# Tuning a minibinder against DNA recombination-mediator protein A

The target was DNA recombination-mediator protein A from Cyanophyceae, or possibly one domain of it. Its binding site combined a largely hydrophobic helical surface with neighboring strands and a polar rim.

Target sequence: MSQQSLDTITISDPSLDTLTQELAVIQQISSRRIALLGSRHVPIMHQQLIEMMSYALVLAGNRLLTSGAIGTNSAAIKGAMRADSNLLTVILPQSLSRQPQESRNQLEKVVHLIENTKNDHLSLGEASALCNSEIISRCDQLICFAFHDSNTLLQTCQEAEEQRKIVTLFYFD

Starting 78-residue minibinder: MKESDVEIEVYPKEKEVIEEPDENSFSFKLPKNKKELARYATVLIFIAAASGRDFEISIWKVKDGDKIYVNINIVFLR

All structures and binding outcomes here were predicted, with no experiment behind them.

In the starting model, the binder's first strand laid Phe26 and Phe28 around target Met52, its second helix covered target Leu49, and backbone hydrogen bonds reached target Arg82. A script chose the mutations, building each variant from the best design so far, called the parent.

## 1. p.Pro12Glu/p.Arg53Leu

The predicted outcome of p.Pro12Glu/p.Arg53Leu was a gain in binding. In a binder loop, Arg53 had rested on target Leu59 and hydrogen-bonded to its backbone. Leu53 gave up that bond but covered target Ala56, Leu59 and Ala60, a plausible nonpolar match.

The pose shifted, bringing binder Lys35 to target Asp173 and binder Arg39 to target Phe172, while binder Leu30 left target Met45. Position 12, in the binder's first helix, made no lasting contact, though a contribution could not be excluded. Both mutations were kept.

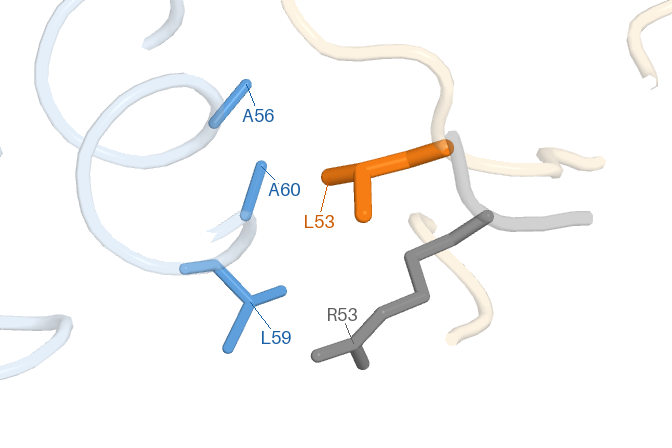
The p.Arg53Leu site, with the old side chain gray, the new one orange, and target Ala56, Leu59 and Ala60 blue. Here and below, any dashes link polar atoms that lie close in one sampled model; the text follows the consensus of the predictions, so the two can differ.

## 2. p.Phe26Asn/p.Leu53Tyr

My read on p.Phe26Asn/p.Leu53Tyr was a large loss in predicted affinity. No reliable pose emerged. Binder Phe26 had nestled among target Glu51, Met52, Tyr55 and Arg82, which a small, polar asparagine would probably cover poorly. Tyrosine may also have crowded the patch under binder Leu53.

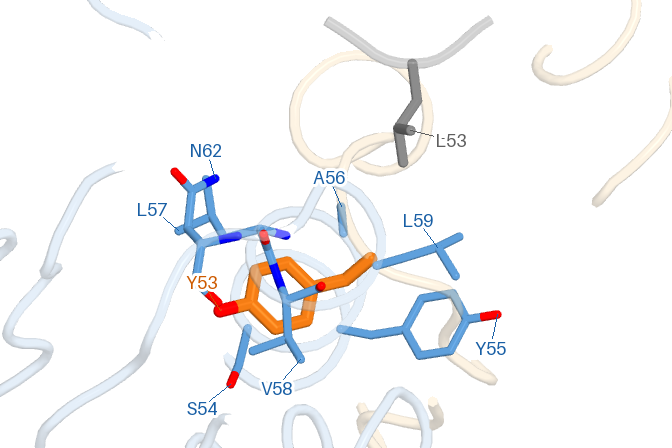
The p.Leu53Tyr mutation overlaid on the parent's pose, near target Tyr55, Ala56 and Leu59.

## 3. p.Leu30Ile

As modelled, p.Leu30Ile was a gain for binding. On the binder's first strand, Leu30 had lacked a stable partner, whereas Ile30 reached target Met45. Isoleucine branches near the backbone and suits strands, which may have positioned it better. Binder Asn24 stopped packing against target Tyr55, but this variant became the parent.

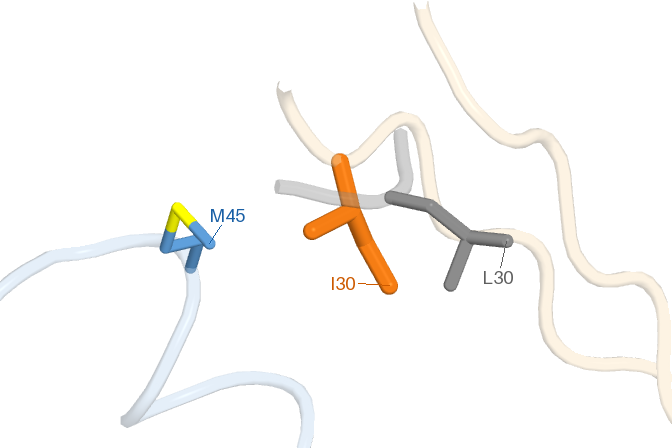
The p.Leu30Ile mutation beside target Met45.

## 4. p.Ala49Leu

In summary, p.Ala49Leu was a neutral change for predicted binding. Both side chains, on the binder's second helix, touched target Leu23, so the extra bulk found no new partner. Binder Phe46 lost contact with target Ile26, and the parent stayed.

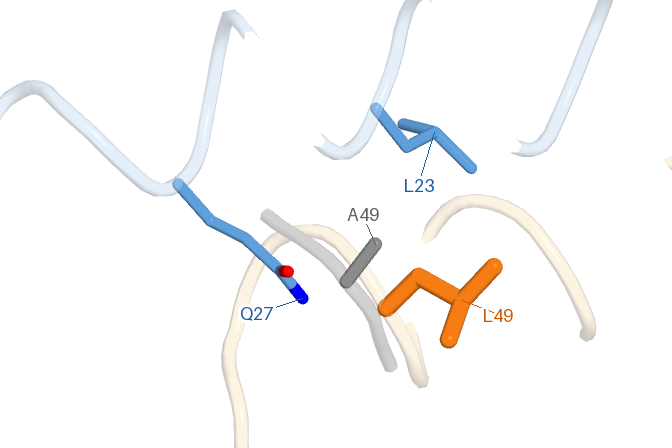
The p.Ala49Leu mutation with target Leu23 and Gln27.

## 5. p.Asp22Thr/p.Phe28Leu/p.Phe46Leu

The computed outcome of p.Asp22Thr/p.Phe28Leu/p.Phe46Leu was a severe loss of binding. The binder could not be placed with confidence. Its Phe28 had covered target Gln48, Leu49 and Met52, and its helical Phe46 had reached target Ile26, Met53, Ile143, Thr168 and Phe170. Leucines may have underfilled both sites, although replacing loop residue Asp22, whose backbone bonded to target Arg82, could also have mattered.

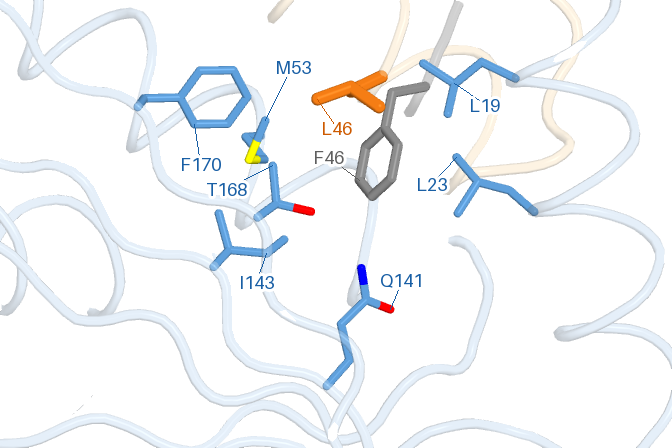
The p.Phe46Leu mutation among target Met53, Ile143, Thr168 and Phe170.

## 6. p.Glu36Gln/p.Ala49Asn

I read p.Glu36Gln/p.Ala49Asn as a steep drop in predicted affinity. On the binder's second helix, Glu36 had hydrogen-bonded to target His46, but Gln36 only grazed it and neighboring Met45. Binder Asn49 lost alanine's contact with target Leu23. Removing the charge, adding polarity beside a leucine, or both could have been responsible.

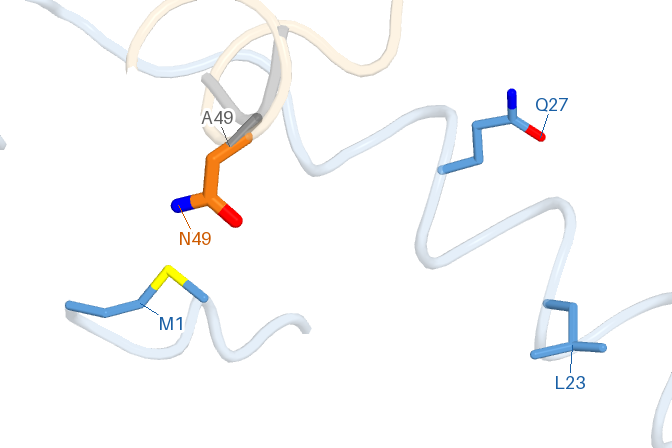
The p.Ala49Asn mutation near target Leu23 and Gln27.

## 7. p.Thr42Asp/p.Ile45Leu/p.Ala50Lys

By the prediction, p.Thr42Asp/p.Ile45Leu/p.Ala50Lys was a loss for binding. Along the binder's second helix, Thr42 had touched target Pro14 and Leu19, Ile45 target Leu23, and Ala50 target Ile26. These contacts vanished as the pose moved, leaving Asp42 brushing target Phe170 and Lys50 brushing target Gln141. The new charges probably suited that nonpolar surface poorly.

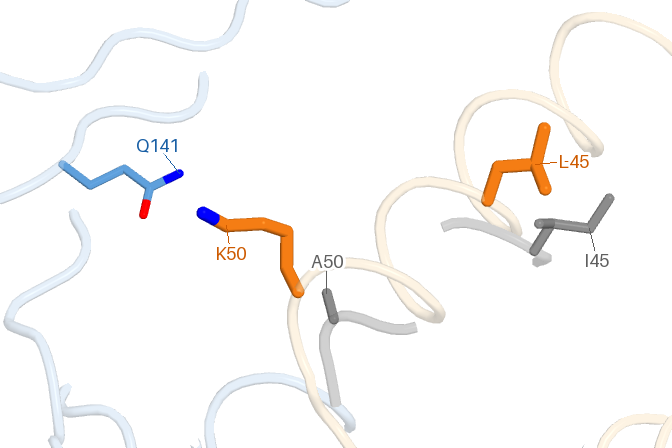
The p.Ala50Lys and p.Ile45Leu mutations with target Gln141, the parent overlaid on the new pose.

## 8. p.Phe28Tyr

The verdict on p.Phe28Tyr was a major predicted setback. Binder Tyr28 still touched target Gln48 and Met52 and added a hydrogen bond to the Gln48 backbone, but it lost target Leu49 and the pose shifted. Accommodating the hydroxyl apparently cost more than the bond repaid.

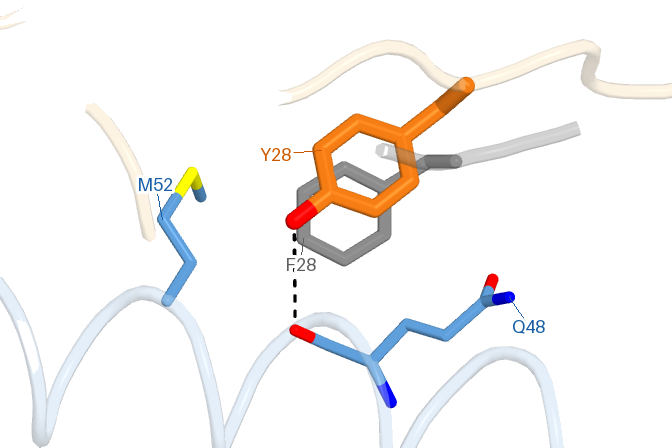
The p.Phe28Tyr mutation with target Gln48 and Met52, the parent overlaid on the new pose.

## 9. p.Asp22Asn/p.Phe46Trp

The outcome of p.Asp22Asn/p.Phe46Trp was a loss of predicted binding. Binder Asn22 preserved the backbone bond to target Arg82. Trp46 kept phenylalanine's partners and added target Leu19, Leu23 and Leu57 in a shifted pose. The contacts alone did not explain the loss, though the larger ring may have strained the fit.

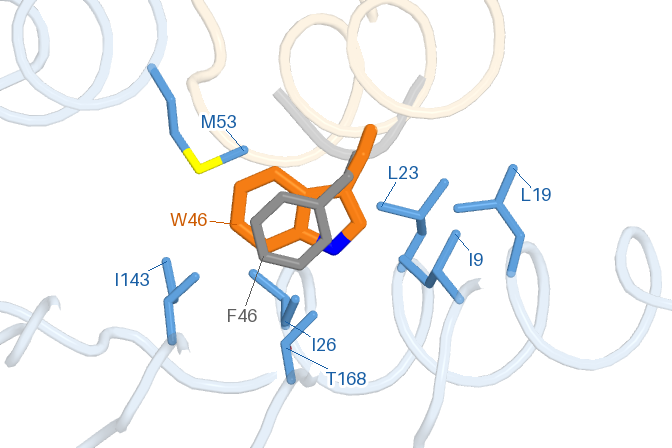
The p.Phe46Trp mutation among target Leu19, Leu23, Met53 and Ile143.

## 10. p.Phe26Leu/p.Arg78Tyr

My reading of p.Phe26Leu/p.Arg78Tyr was much weaker expected affinity. The model found no convincing arrangement. Leucine kept binder position 26 hydrophobic but removed the flat ring beside target Tyr55 and Arg82. The binder's terminal Arg78, which had touched target Leu59 and bonded to its backbone, changed too, so the cause remained ambiguous.

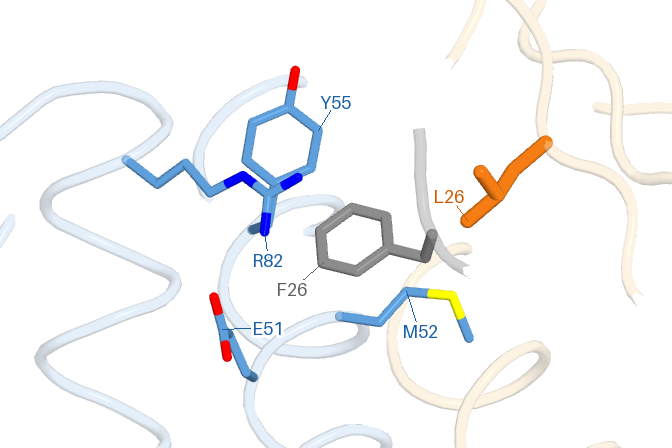
The p.Phe26Leu mutation overlaid on the parent's pose, with target Glu51, Met52, Tyr55 and Arg82.

## 11. p.Val10Glu/p.Glu23Pro/p.Arg78Leu

As I saw it, p.Val10Glu/p.Glu23Pro/p.Arg78Leu was a gain for predicted binding. Binder Pro23 kept glutamate's backbone hydrogen bond to target Arg82 and added one to target Tyr55, perhaps by stiffening the loop in a useful shape.

Binder Leu78 let go of target Leu59, and position 10, in the first helix, stayed off the interface. No mutation could be credited alone, and all three were carried forward.

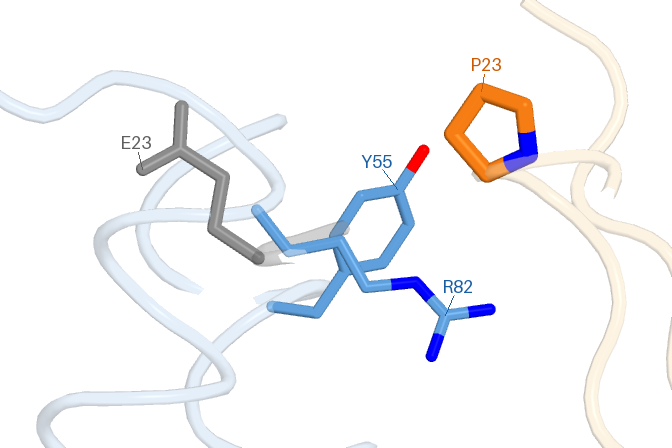
The p.Glu23Pro mutation with target Tyr55 and Arg82, the previous parent overlaid on the new pose.

## 12. p.Phe26Arg

In short, p.Phe26Arg was a large setback for computed binding. This mutation alone left no dependable pose. Arginine might have paired with target Glu51, but it probably covered target Met52 and Tyr55 poorly and brought positive charge close to target Arg82.

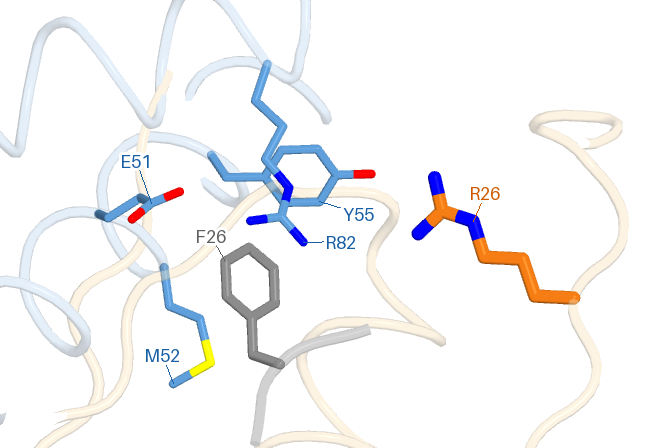
The p.Phe26Arg mutation overlaid on the parent's pose, among target Glu51, Met52, Tyr55 and Arg82.

## 13. p.Val43Ile/p.Phe46Tyr

The modelled outcome of p.Val43Ile/p.Phe46Tyr was a sharp loss of binding. On the binder's second helix, Ile43 retained target Leu49 and Phe170 and added Phe172. Binder Tyr46 kept the ring's packing and hydrogen-bonded to target Gln141 and Thr168. These additions did not explain the result, although crowding or the cost of burying a hydroxyl might have.

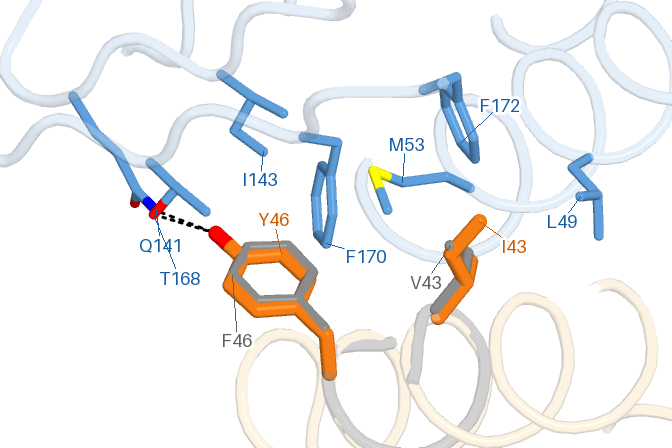
The p.Phe46Tyr and p.Val43Ile mutations with target Leu49, Gln141, Thr168, Phe170 and Phe172.

## 14. p.Asp22Glu/p.Asn24Asp/p.Leu44Lys

My take on p.Asp22Glu/p.Asn24Asp/p.Leu44Lys was a heavy loss in predicted affinity. The binder's placement became uncertain. In the parent's loop, Asp22 had bonded through its backbone to target Arg82, and Asn24 had bonded to target Tyr55. Binder Leu44 had only skimmed target Met52, so lysine may have disturbed the second helix's packing within the binder. The loop mutations were equally possible causes.

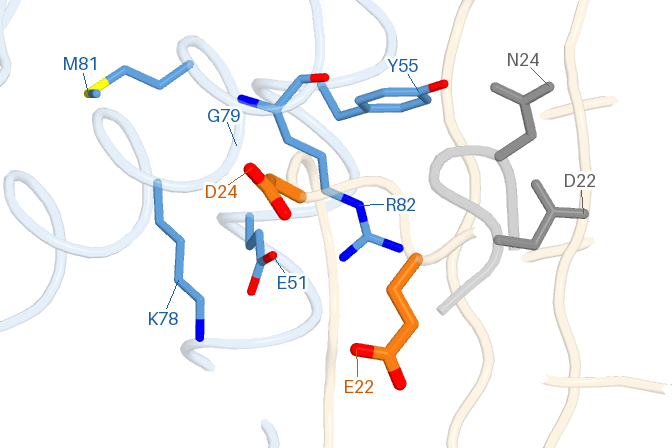
The p.Asn24Asp and p.Asp22Glu mutations overlaid on the parent's pose, near target Glu51, Tyr55 and Arg82.

## 15. p.Asn24Gln/p.Phe28Ile/p.Arg39Gln

As computed, p.Asn24Gln/p.Phe28Ile/p.Arg39Gln was a large loss for binding. Binder Gln24 touched target Tyr55 without the hydrogen bond, and Ile28 retained only target Met52. On the binder's second helix, Gln39 traded arginine's salt bridge with target Asp173 for a hydrogen bond to target His46, which binder Glu36 released as the pose shifted. Any of these changes could have contributed.

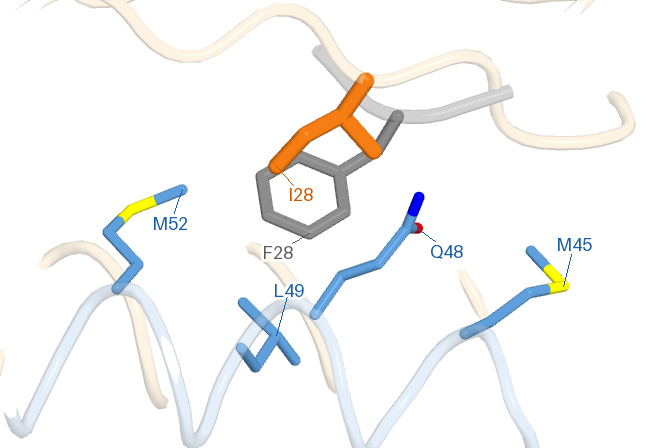
The p.Phe28Ile mutation with target Met45, Gln48, Leu49 and Met52.

## What the target wanted

Variant 11 was the best overall, with far better predicted binding than the start. It carried p.Val10Glu/p.Pro12Glu/p.Glu23Pro/p.Leu30Ile/p.Arg53Leu/p.Arg78Leu.

Final sequence: MKESDVEIEEYEKEKEVIEEPDPNSFSFKIPKNKKELARYATVLIFIAAASGLDFEISIWKVKDGDKIYVNINIVFLL

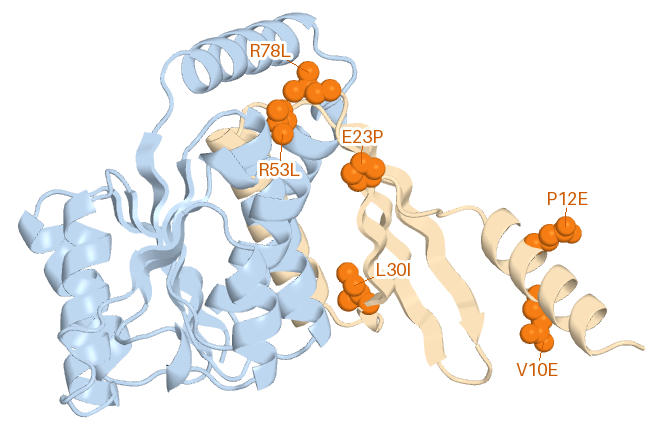
The final complex, with the target pale blue, the binder pale orange, and side chains differing from the start as orange spheres.

The predictions favored phenylalanine at binder positions 26 and 28, around target Met52, each supported by a single-mutation variant. They also favored Phe46 against target Met53, Ile143, Thr168 and Phe170, although its replacements always came with other mutations.

Around these rings, they favored aliphatic side chains: binder Ile30 on target Met45 and, less certainly, Leu53 on target Ala56, Leu59 and Ala60. At the rim, the best design held target Tyr55 and Arg82 with its Pro23 loop, target His46 with Glu36, and target Asp173 with Lys35 and Arg39.

The predictions argued against shrinking, enlarging or hydroxylating the central rings, and against putting charges on nonpolar contact surfaces. Extra hydrogen bonds seemed a poor substitute for a close hydrophobic fit.